The target is a type IV pilin-like G/H family protein from Cyanophyceae.

Target sequence: MLKCGPVKQSAVEENIESINLAQEAHFSEKKSFANDFNKLGIRLQKQGDDYEYSTRATSSAAFSYGISQSKGLNSYVGAVFVVPATGVKSKAAATREMTTVTILCQANAPGAMKPVEPAYQNGEVACGSNTTEIYRYSP

Starting minibinder sequence: SFLRRLRALARRRASPEEVDRAIMDMLRRIFPEVLDGLDPDSPEARERLRAHGGVYDVMLRTFEELRAAA

This is the structural model for those sequences.
């Protein structure tokens, strides 16, 4: 019983990490995020025993959820944001180039309540209320 | 998690060949649907994964950032 929770949450974190990676790549290639889970090329069942997965896209972000199907497991939300690429030094590319910033957040309390989505504000990505950052990165 | 694996590679200053192999191993695991039944270790599977959505480049750039920060 006690030993199943961390293993199951480690697996869901890896699944959301994979969805985020797929969305980053989708944007890199197509300049939009996928609004359909089936376009991402990953083998992940939307409805699992312990988590239900989903993704949604805006013009500037993709959000991906692992919603707990158990009162003892925390739900997760990940996000990929399109942001200006800082540090581009090429004179030939005076045009700003966009990149992505990725974050994964865990709900602070277990259960199926949909976590507040992460935000990108003032040049910084951050987890929303009542969630805690597991990781962030920018390729 | 691919992030943990990339961080470990960066800390031990893995060679370009080691990094390529680790990235390909991770991509084969994450994107099995992309392989469409090909032998995962074949040159054709490699080509298919490298063409998929720039995922290889995302992982490589992430590795380079982690190495620079280490």
């Amino acid at each position: 019983m006690l030993k199943c929770g961390p293993v199951k949450q480690s697996a869901v974190e890896e699944n959301i990490e994979s969805i985020n990676l797929a969305q980053e790549a989708h944007f890199s290639e197509k300049k939009s995020f996928a609004n359909d889970f089936n376009k991402l090329g990953i083998r992940l069942q939307k409805q699992g025993d312990d988590y239900e997965y989903s993704t949604r896209a805006t013009s500037s972000a993709a959000f991906s959820y692992g919603i707990s199907q158990s009162k003892g497991l925390n739900s997760y939300v990940g996000a990929v944001f399109v942001v200006p690429a800082t540090g581009v030094k090429s004179k030939a590319a005076a045009t700003r180039e966009m990149t992505t910033v990725t974050i994964l957040c865990q709900a602070n309390a277990p259960g199926a309540m949909k976590p507040v989505e992460p935000a990108y504000q003032n040049g910084e990505v951050a987890c929303g209320s009542n969630t805690t950052e597991i990781y962030r990165y920018s390729p | 998690s691919f992030l943990r694996r990339l961080r470990a590679l960066a800390r031990r200053r893995a060679s370009p060949e080691e990094v390529d192999r680790a990235i390909m191993d991770m991509l084969r695991r994450i994107f099995p649907e992309v392989l469409d039944g090909l032998d995962p270790d074949s040159p054709e599977a490699r080509e298919r994964l490298r063409a998929h959505g720039g995922v290889y480049d995302v992982m490589l750039r992430t590795f380079e950032e982690l190495r620079a920060a280490a």

Nothing was tested at the bench, so every structure and every effect on binding described here is a model's prediction.

## Step 1: F2Y

F2, in the binder's first helix, packed against target E17, L21 and Y137, and its backbone hydrogen-bonded to E17. The F2Y change seemed to help predicted binding greatly, and this design became the reference for later comparisons.

Y2 stayed against E17 and L21 but lost the other contacts. Elsewhere, binder F31 traded target L21 for G41, binder V58 reached target E24, and binder H52 hydrogen-bonded to the backbone of target L40. The new hydroxyl had no evident partner, so the benefit may have come from a subtle reseating of the binder.

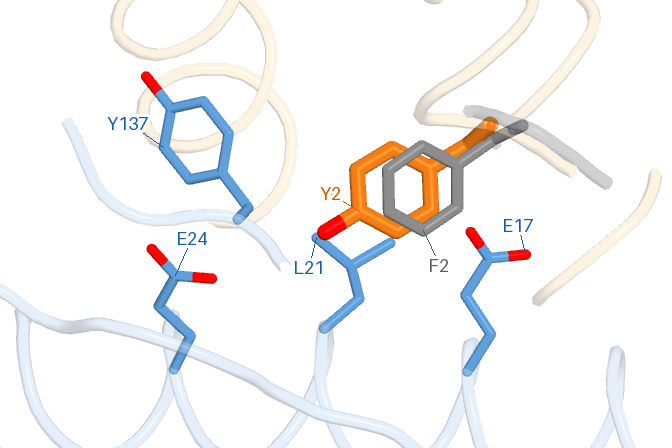
F2Y near target E17, L21, E24 and Y137, with the old side chain gray, the new one orange and target residues blue. These views use one predicted model apiece and draw its polar contacts as dashes; the description keeps to bonds found in a majority of the models.

## Step 2: R4A/G53K

R4, in helix 1, had no steady target contact in the reference, while G53, in helix 4, grazed target A25, H26 and E29. Modelled engagement of the target by the R4A/G53K variant waned.

A4 made no steady contact either, and K53 only brushed the target, forming no salt bridge with E29. Binder F31 lost target A22 and G41, and binder P32 lost target R43. That loosened loop might explain the decline, but neither change could be singled out.

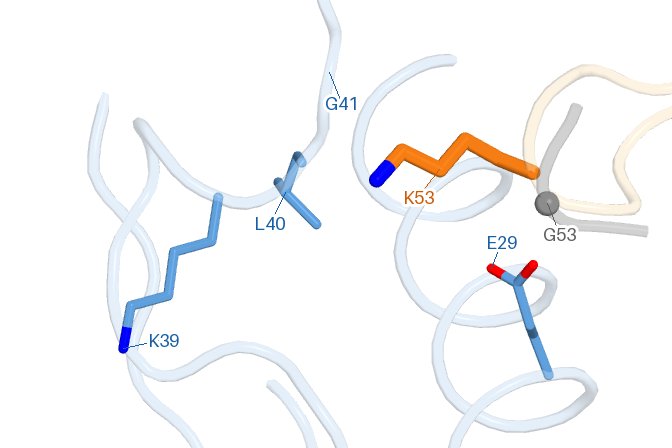
G53K near target E29, K39, L40 and G41.

## Step 3: E33G/T62L

The binder's loop residue E33 lay against target R43, and T62, in helix 4, against target Y137. E33G/T62L was expected to weaken binding sharply.

G33 made a backbone-to-backbone hydrogen bond with target G41, and L62 still met Y137, but the binder shifted, pulling its Y2 off target L21 and its L3 off Y137. Losing an acidic side chain beside an arginine, or crowding Y137 with leucine, could each have contributed.

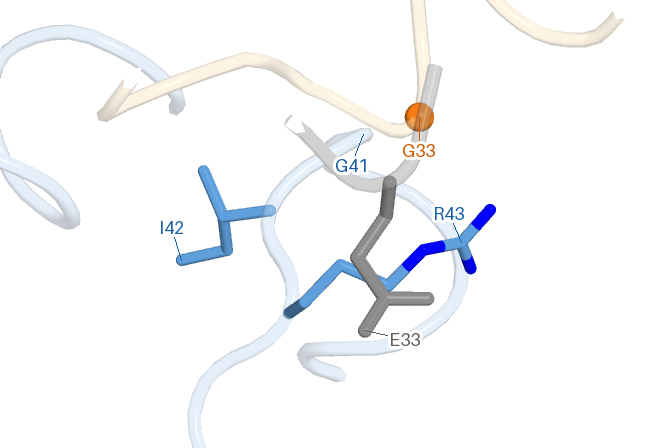
E33G beside target G41, I42 and R43.

## Step 4: M59L/T62L

In binder helix 4, M59 rested on target L21 and T62 on target Y137. The M59L/T62L pair seemed to hurt predicted binding badly.

Both leucines kept those partners. Despite new contacts elsewhere, binder Y2 again lost L21, L3 lost Y137 and F31 lost target G41. The same losses in step 3 cast suspicion on the shared T62L, whose extra bulk may have displaced helix 1, although it was never tried alone.

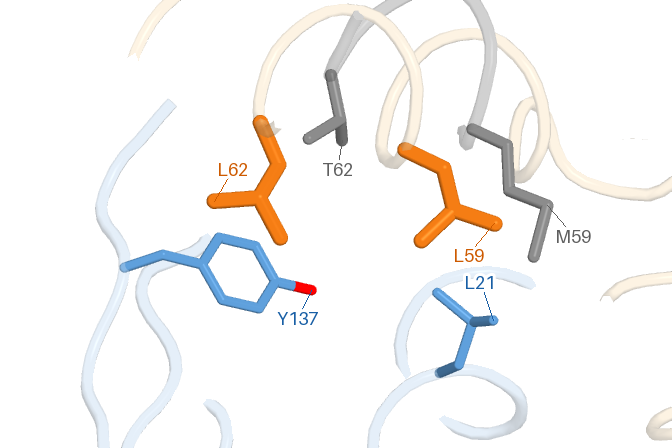
M59L and T62L with target L21 and Y137.

## Step 5: V34A/E65D

Binder V34, in a loop, skimmed target G41. E65, in helix 4, packed on target S90 and A93, formed a salt bridge with R96 and hydrogen-bonded to Y137. In the model, engagement by the V34A/E65D variant declined.

A34 had no steady contact. D65 preserved the salt bridge and hydrogen bond but exchanged S90 and A93 for target P139, and binder H52 lost its bond to target L40. Aspartate keeps the charge with less reach, which may have mattered, as may the smaller residue at 34.

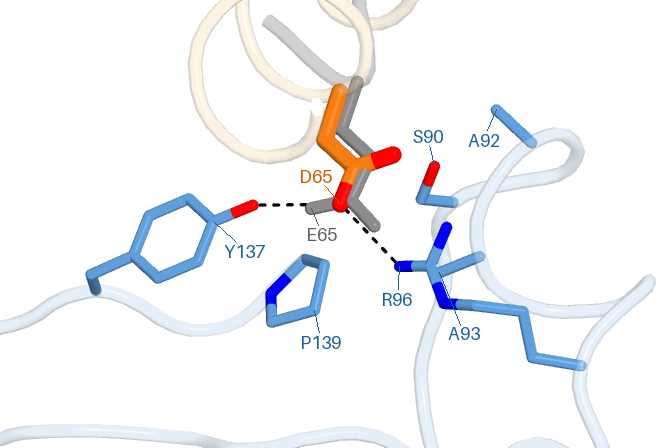
E65D among target S90, A93, R96, Y137 and P139.

## Step 6: F31Y

F31, in the loop after binder helix 2, nestled against target A22, G41 and I42. F31Y was expected to weaken binding.

Y31 held G41 and I42 but left A22, and the bond from binder H52 to target L40 disappeared. This largely nonpolar patch probably suited a plain ring better, since burying a hydroxyl costs it favorable contacts with water.

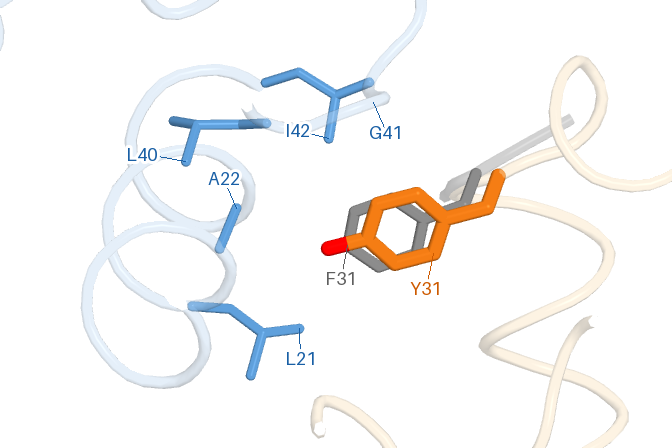
F31Y beside target L21, A22, G41 and I42.

## Step 7: Y2K/E65I

Binder Y2 covered target E17 and L21, while E65 packed on target S90 and A93 and made polar links to R96 and Y137. The Y2K/E65I changes appeared to do considerable harm to predicted binding.

K2 formed a salt bridge with E17 and hydrogen bonds involving target E14 and E17, but gave up L21. I65 touched only target P139, and binder R61 lost its salt bridge to target E24. Evidently the new charge pair could not offset the combined losses of aromatic packing and polar links.

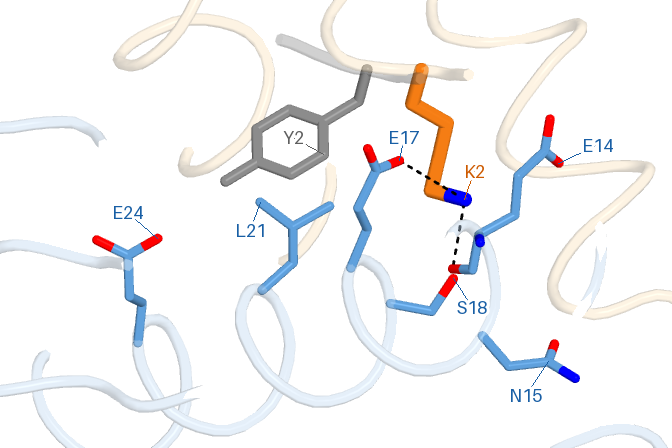
Y2K near target E14, E17, S18 and L21.

## Step 8: V55I

V55, in binder helix 4, sat against target L21 and A25. Computed engagement of the target fell steeply with V55I.

I55 kept both partners and added target E24, yet the R61 salt bridge to E24 and the H52 bond to target L40 were lost. One extra carbon may have been enough to wedge a close-fitting surface apart, a reminder that an added contact can carry a cost.

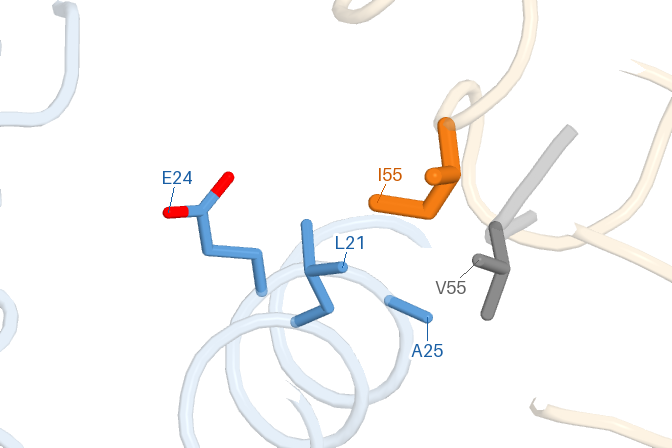
V55I against target L21, E24 and A25.

## Step 9: S1Y

S1, at the binder's N-terminus, hydrogen-bonded to target E17. S1Y was expected to weaken binding substantially.

Y1 packed on target E14 and bonded to E17 through its backbone, with nothing else changing. A small polar residue may suit this acidic spot better than a ring, but the contacts did not explain so large a drop.

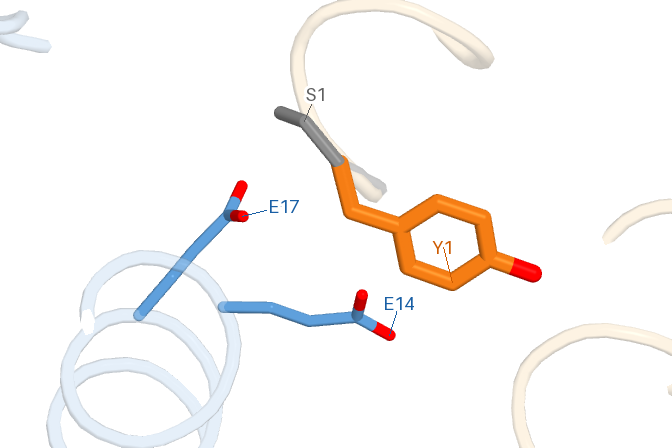
S1Y beside target E14 and E17.

## Step 10: L3I/F31Y

L3, in binder helix 1, packed on the target's strand residues Y135 and Y137, and F31 on target A22, G41 and I42. The L3I/F31Y combination seemed to hurt predicted binding.

I3 retained both tyrosines. Y31 hydrogen-bonded to the backbone of target S18 and lay against L21 and I42, abandoning A22 and G41, while binder P32 lost target R43. Even with a partner for its hydroxyl, tyrosine brought no rescue. Since F31Y had also fared worse alone, the effect of L3I remained unclear.

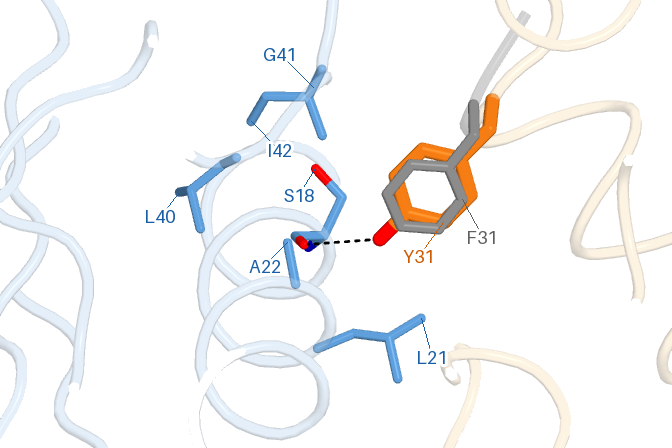
F31Y near target S18, L21, A22, G41 and I42.

## Step 11: F31W/R61D

Binder F31 occupied the target's A22, G41 and I42 patch. R61, in helix 4, formed a salt bridge with target E24 and lay against the like-charged R96. Predicted engagement by the F31W/R61D variant dropped markedly.

W31 kept the patch and added target L21, but D61 merely grazed target A92, and binder V58 lost target A25. Removing the salt bridge and placing an acid near E24 was a plausible cause, though the larger ring could have shared the blame.

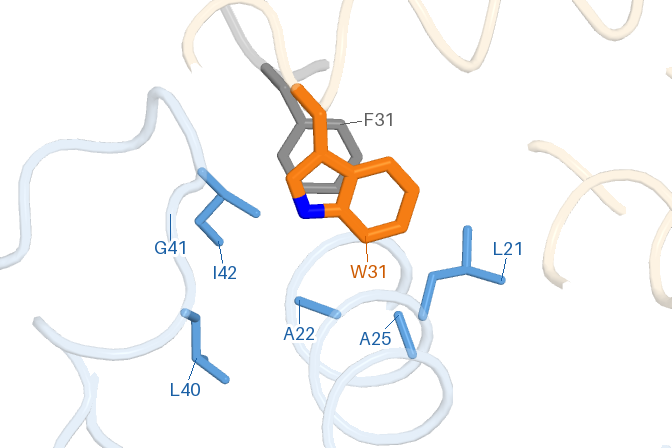
F31W among target L21, A22, G41 and I42.

## Step 12: P43E

P43, in binder helix 3, had no steady contact with the target. P43E was expected to leave binding about as it was.

E43 likewise found no partner, consistent with a position away from the interface. The change was not kept.

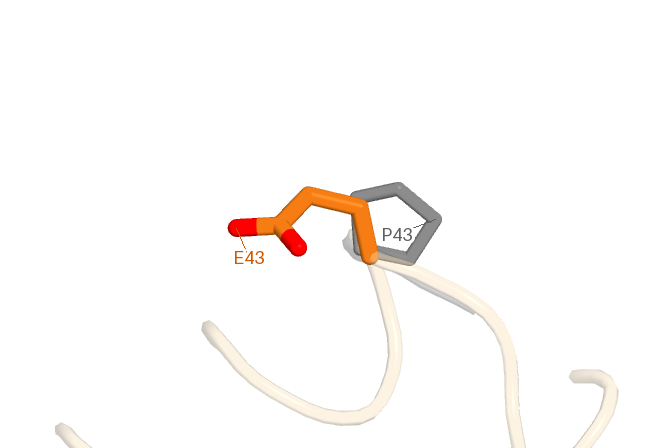
P43E, with no target residue close enough to be drawn.

## Step 13: E65R

Binder E65 touched target S90 and A93, paired with R96 and hydrogen-bonded to Y137. The E65R change seemed to hurt greatly in the prediction.

R65 packed on Y137 and target P139 but made neither polar link. Binder L3 also lost Y137, V55 lost target L21, and R61 lost its bridge to target E24. With the charge reversal tested alone, the likely reading was that the surface around R96 favors an acid, in keeping with the milder decline of the aspartate variant.

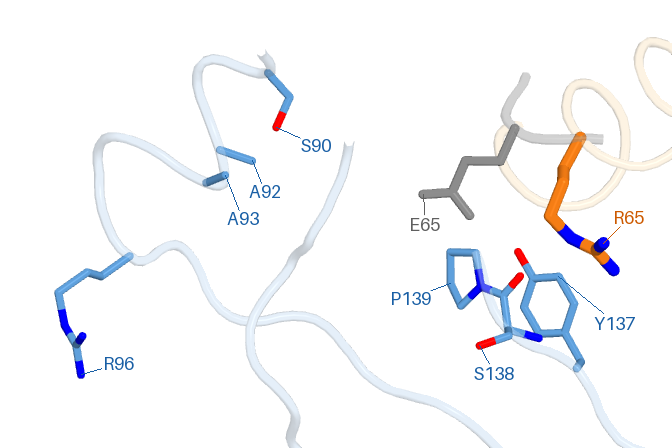
E65R near target S90, A93, R96, Y137 and P139.

## Step 14: L3F/P32S

Binder L3 lay across target Y135 and Y137, and the loop residue P32 against target R43. Modelled engagement by the L3F/P32S variant weakened greatly.

F3 still met both tyrosines, whereas S32 hardly reached R43, and binder V58 came off target A25. Serine may have relaxed a loop that proline had stiffened, or the ring at 3 may have fitted poorly; the pairing left this open.

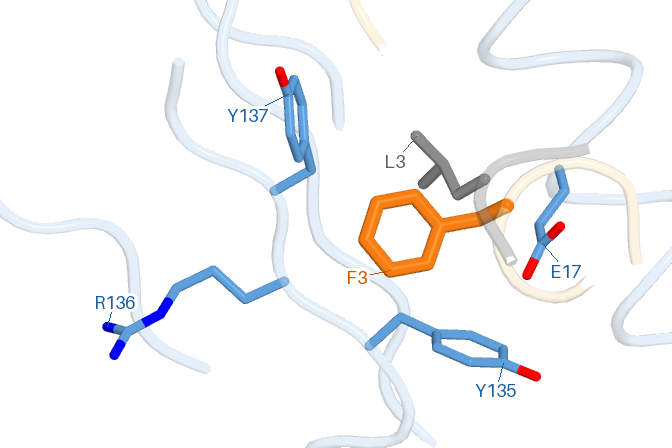
L3F near target E17, Y135 and Y137.

## Step 15: L3V/G54D

L3 bridged target Y135 and Y137, while G54, in binder helix 4, lightly touched target A25 and E29. L3V/G54D was expected to weaken binding severely.

V3 reached only Y135. D54 hydrogen-bonded to target S28, but binder V58 lost target E24 and F31 lost target G41. Valine was probably too short to span the tyrosines, and an acid near E29 may have added repulsion.

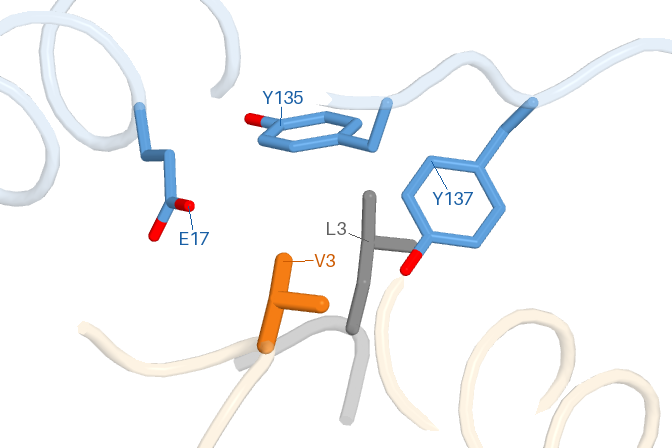
L3V near target E17, Y135 and Y137.

## Step 16: L3Y

Binder L3, lying against target Y135 and Y137, was now changed on its own. The L3Y change appeared to damage predicted binding heavily.

Y3 held only Y135, and the binder shifted, with its F31 leaving target G41 and its E33 leaving target R43. No replacement at position 3 had appeared in an improved design, suggesting that leucine's size and shape suited this aromatic surface.

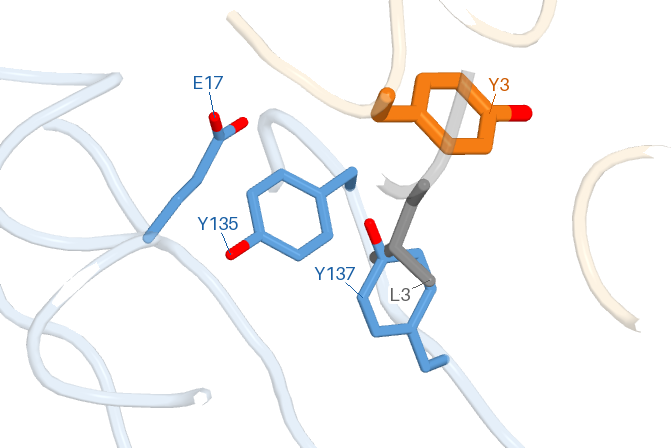
L3Y near target E17, Y135 and Y137.

## Step 17: H52L/T62F

The binder's loop residue H52 hydrogen-bonded to the backbone of target L40, and T62 packed on target Y137. Computed engagement by the H52L/T62F variant fell a long way.

L52, whose side chain cannot hydrogen-bond, had no steady contact. F62 packed on target E24 and Y137 and bonded to Y137 through its backbone, but binder V58 lost target A25 and F31 lost target G41. Bulk at 62 again accompanied a poor result, though H52L could also have contributed.

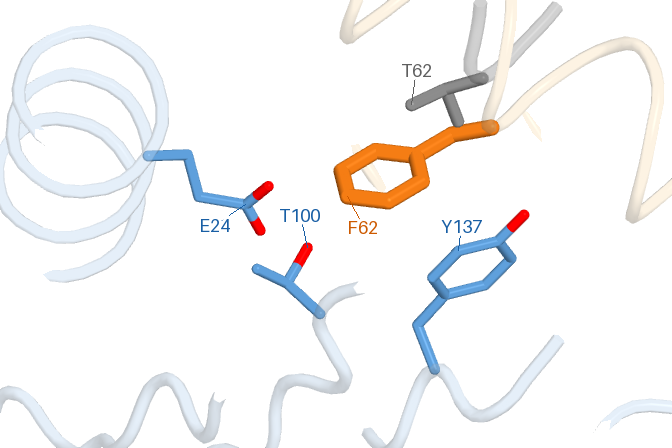
T62F near target E24, T100 and Y137.

## Step 18: G53K/M59L

In binder helix 4, G53 skimmed target A25, H26 and E29, and M59 rested on target L21. G53K/M59L was expected to improve binding, and this design became the reference.

K53 had no steady contact, and L59 stayed on L21. Binder Y2 gained packing on target E14 and S18 and a hydrogen bond to S18, apparently outweighing the loss of F31 from target A22, P32 from R43 and H52 from L40. Leucine may have settled helix 1 more favorably, but neither change was isolated. Both had appeared in poorer designs, which pointed toward their earlier partners, R4A and T62L, or toward a benefit that needed both together.

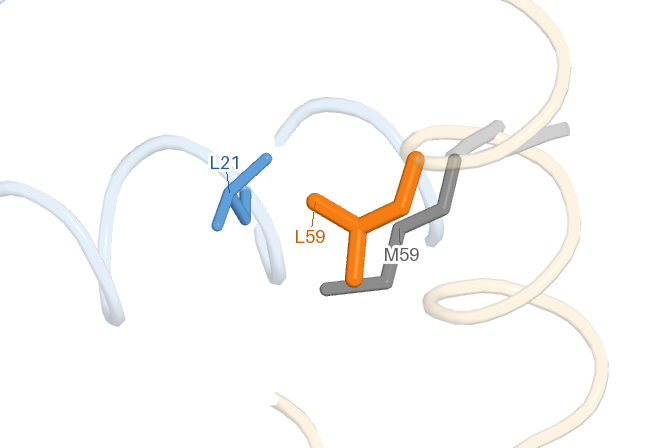
M59L against target L21.

## What the target wants

The best design carried F2Y/G53K/M59L and was predicted to bind far better than the start, with a confidently modelled interface.

Final sequence: SYLRRLRALARRRASPEEVDRAIMDMLRRIFPEVLDGLDPDSPEARERLRAHKGVYDVLLRTFEELRAAA

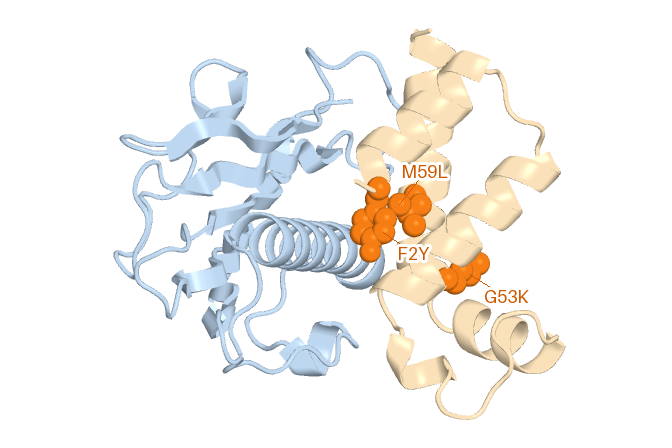
The final complex, with the target pale blue, the binder pale orange and side chains that differ from the start as orange spheres.

Against the target's helix, the predictions favored tyrosine at binder position 2, covering E14, E17, S18 and L21, with small residues retained at 1 and 55 and leucine accepted at 59. On the target's strands, they favored leucine at 3 across Y135 and Y137, a compact threonine at 62, and glutamate at 65, which bonded to Y137 and in an earlier reference paired with R96. The target's G41 and I42 loop preferred phenylalanine at binder position 31, with binder E33 beside target R43.

The predictions argued against tyrosine at 1, 3 or 31, isoleucine at 55 and a positive charge at 65. Less certainly, because other changes came along, they disfavored bulk at 62, an acid at 61 and lysine at 2. Larger side chains often gained a local contact while others were lost elsewhere, so the modelled fit of the whole interface mattered most.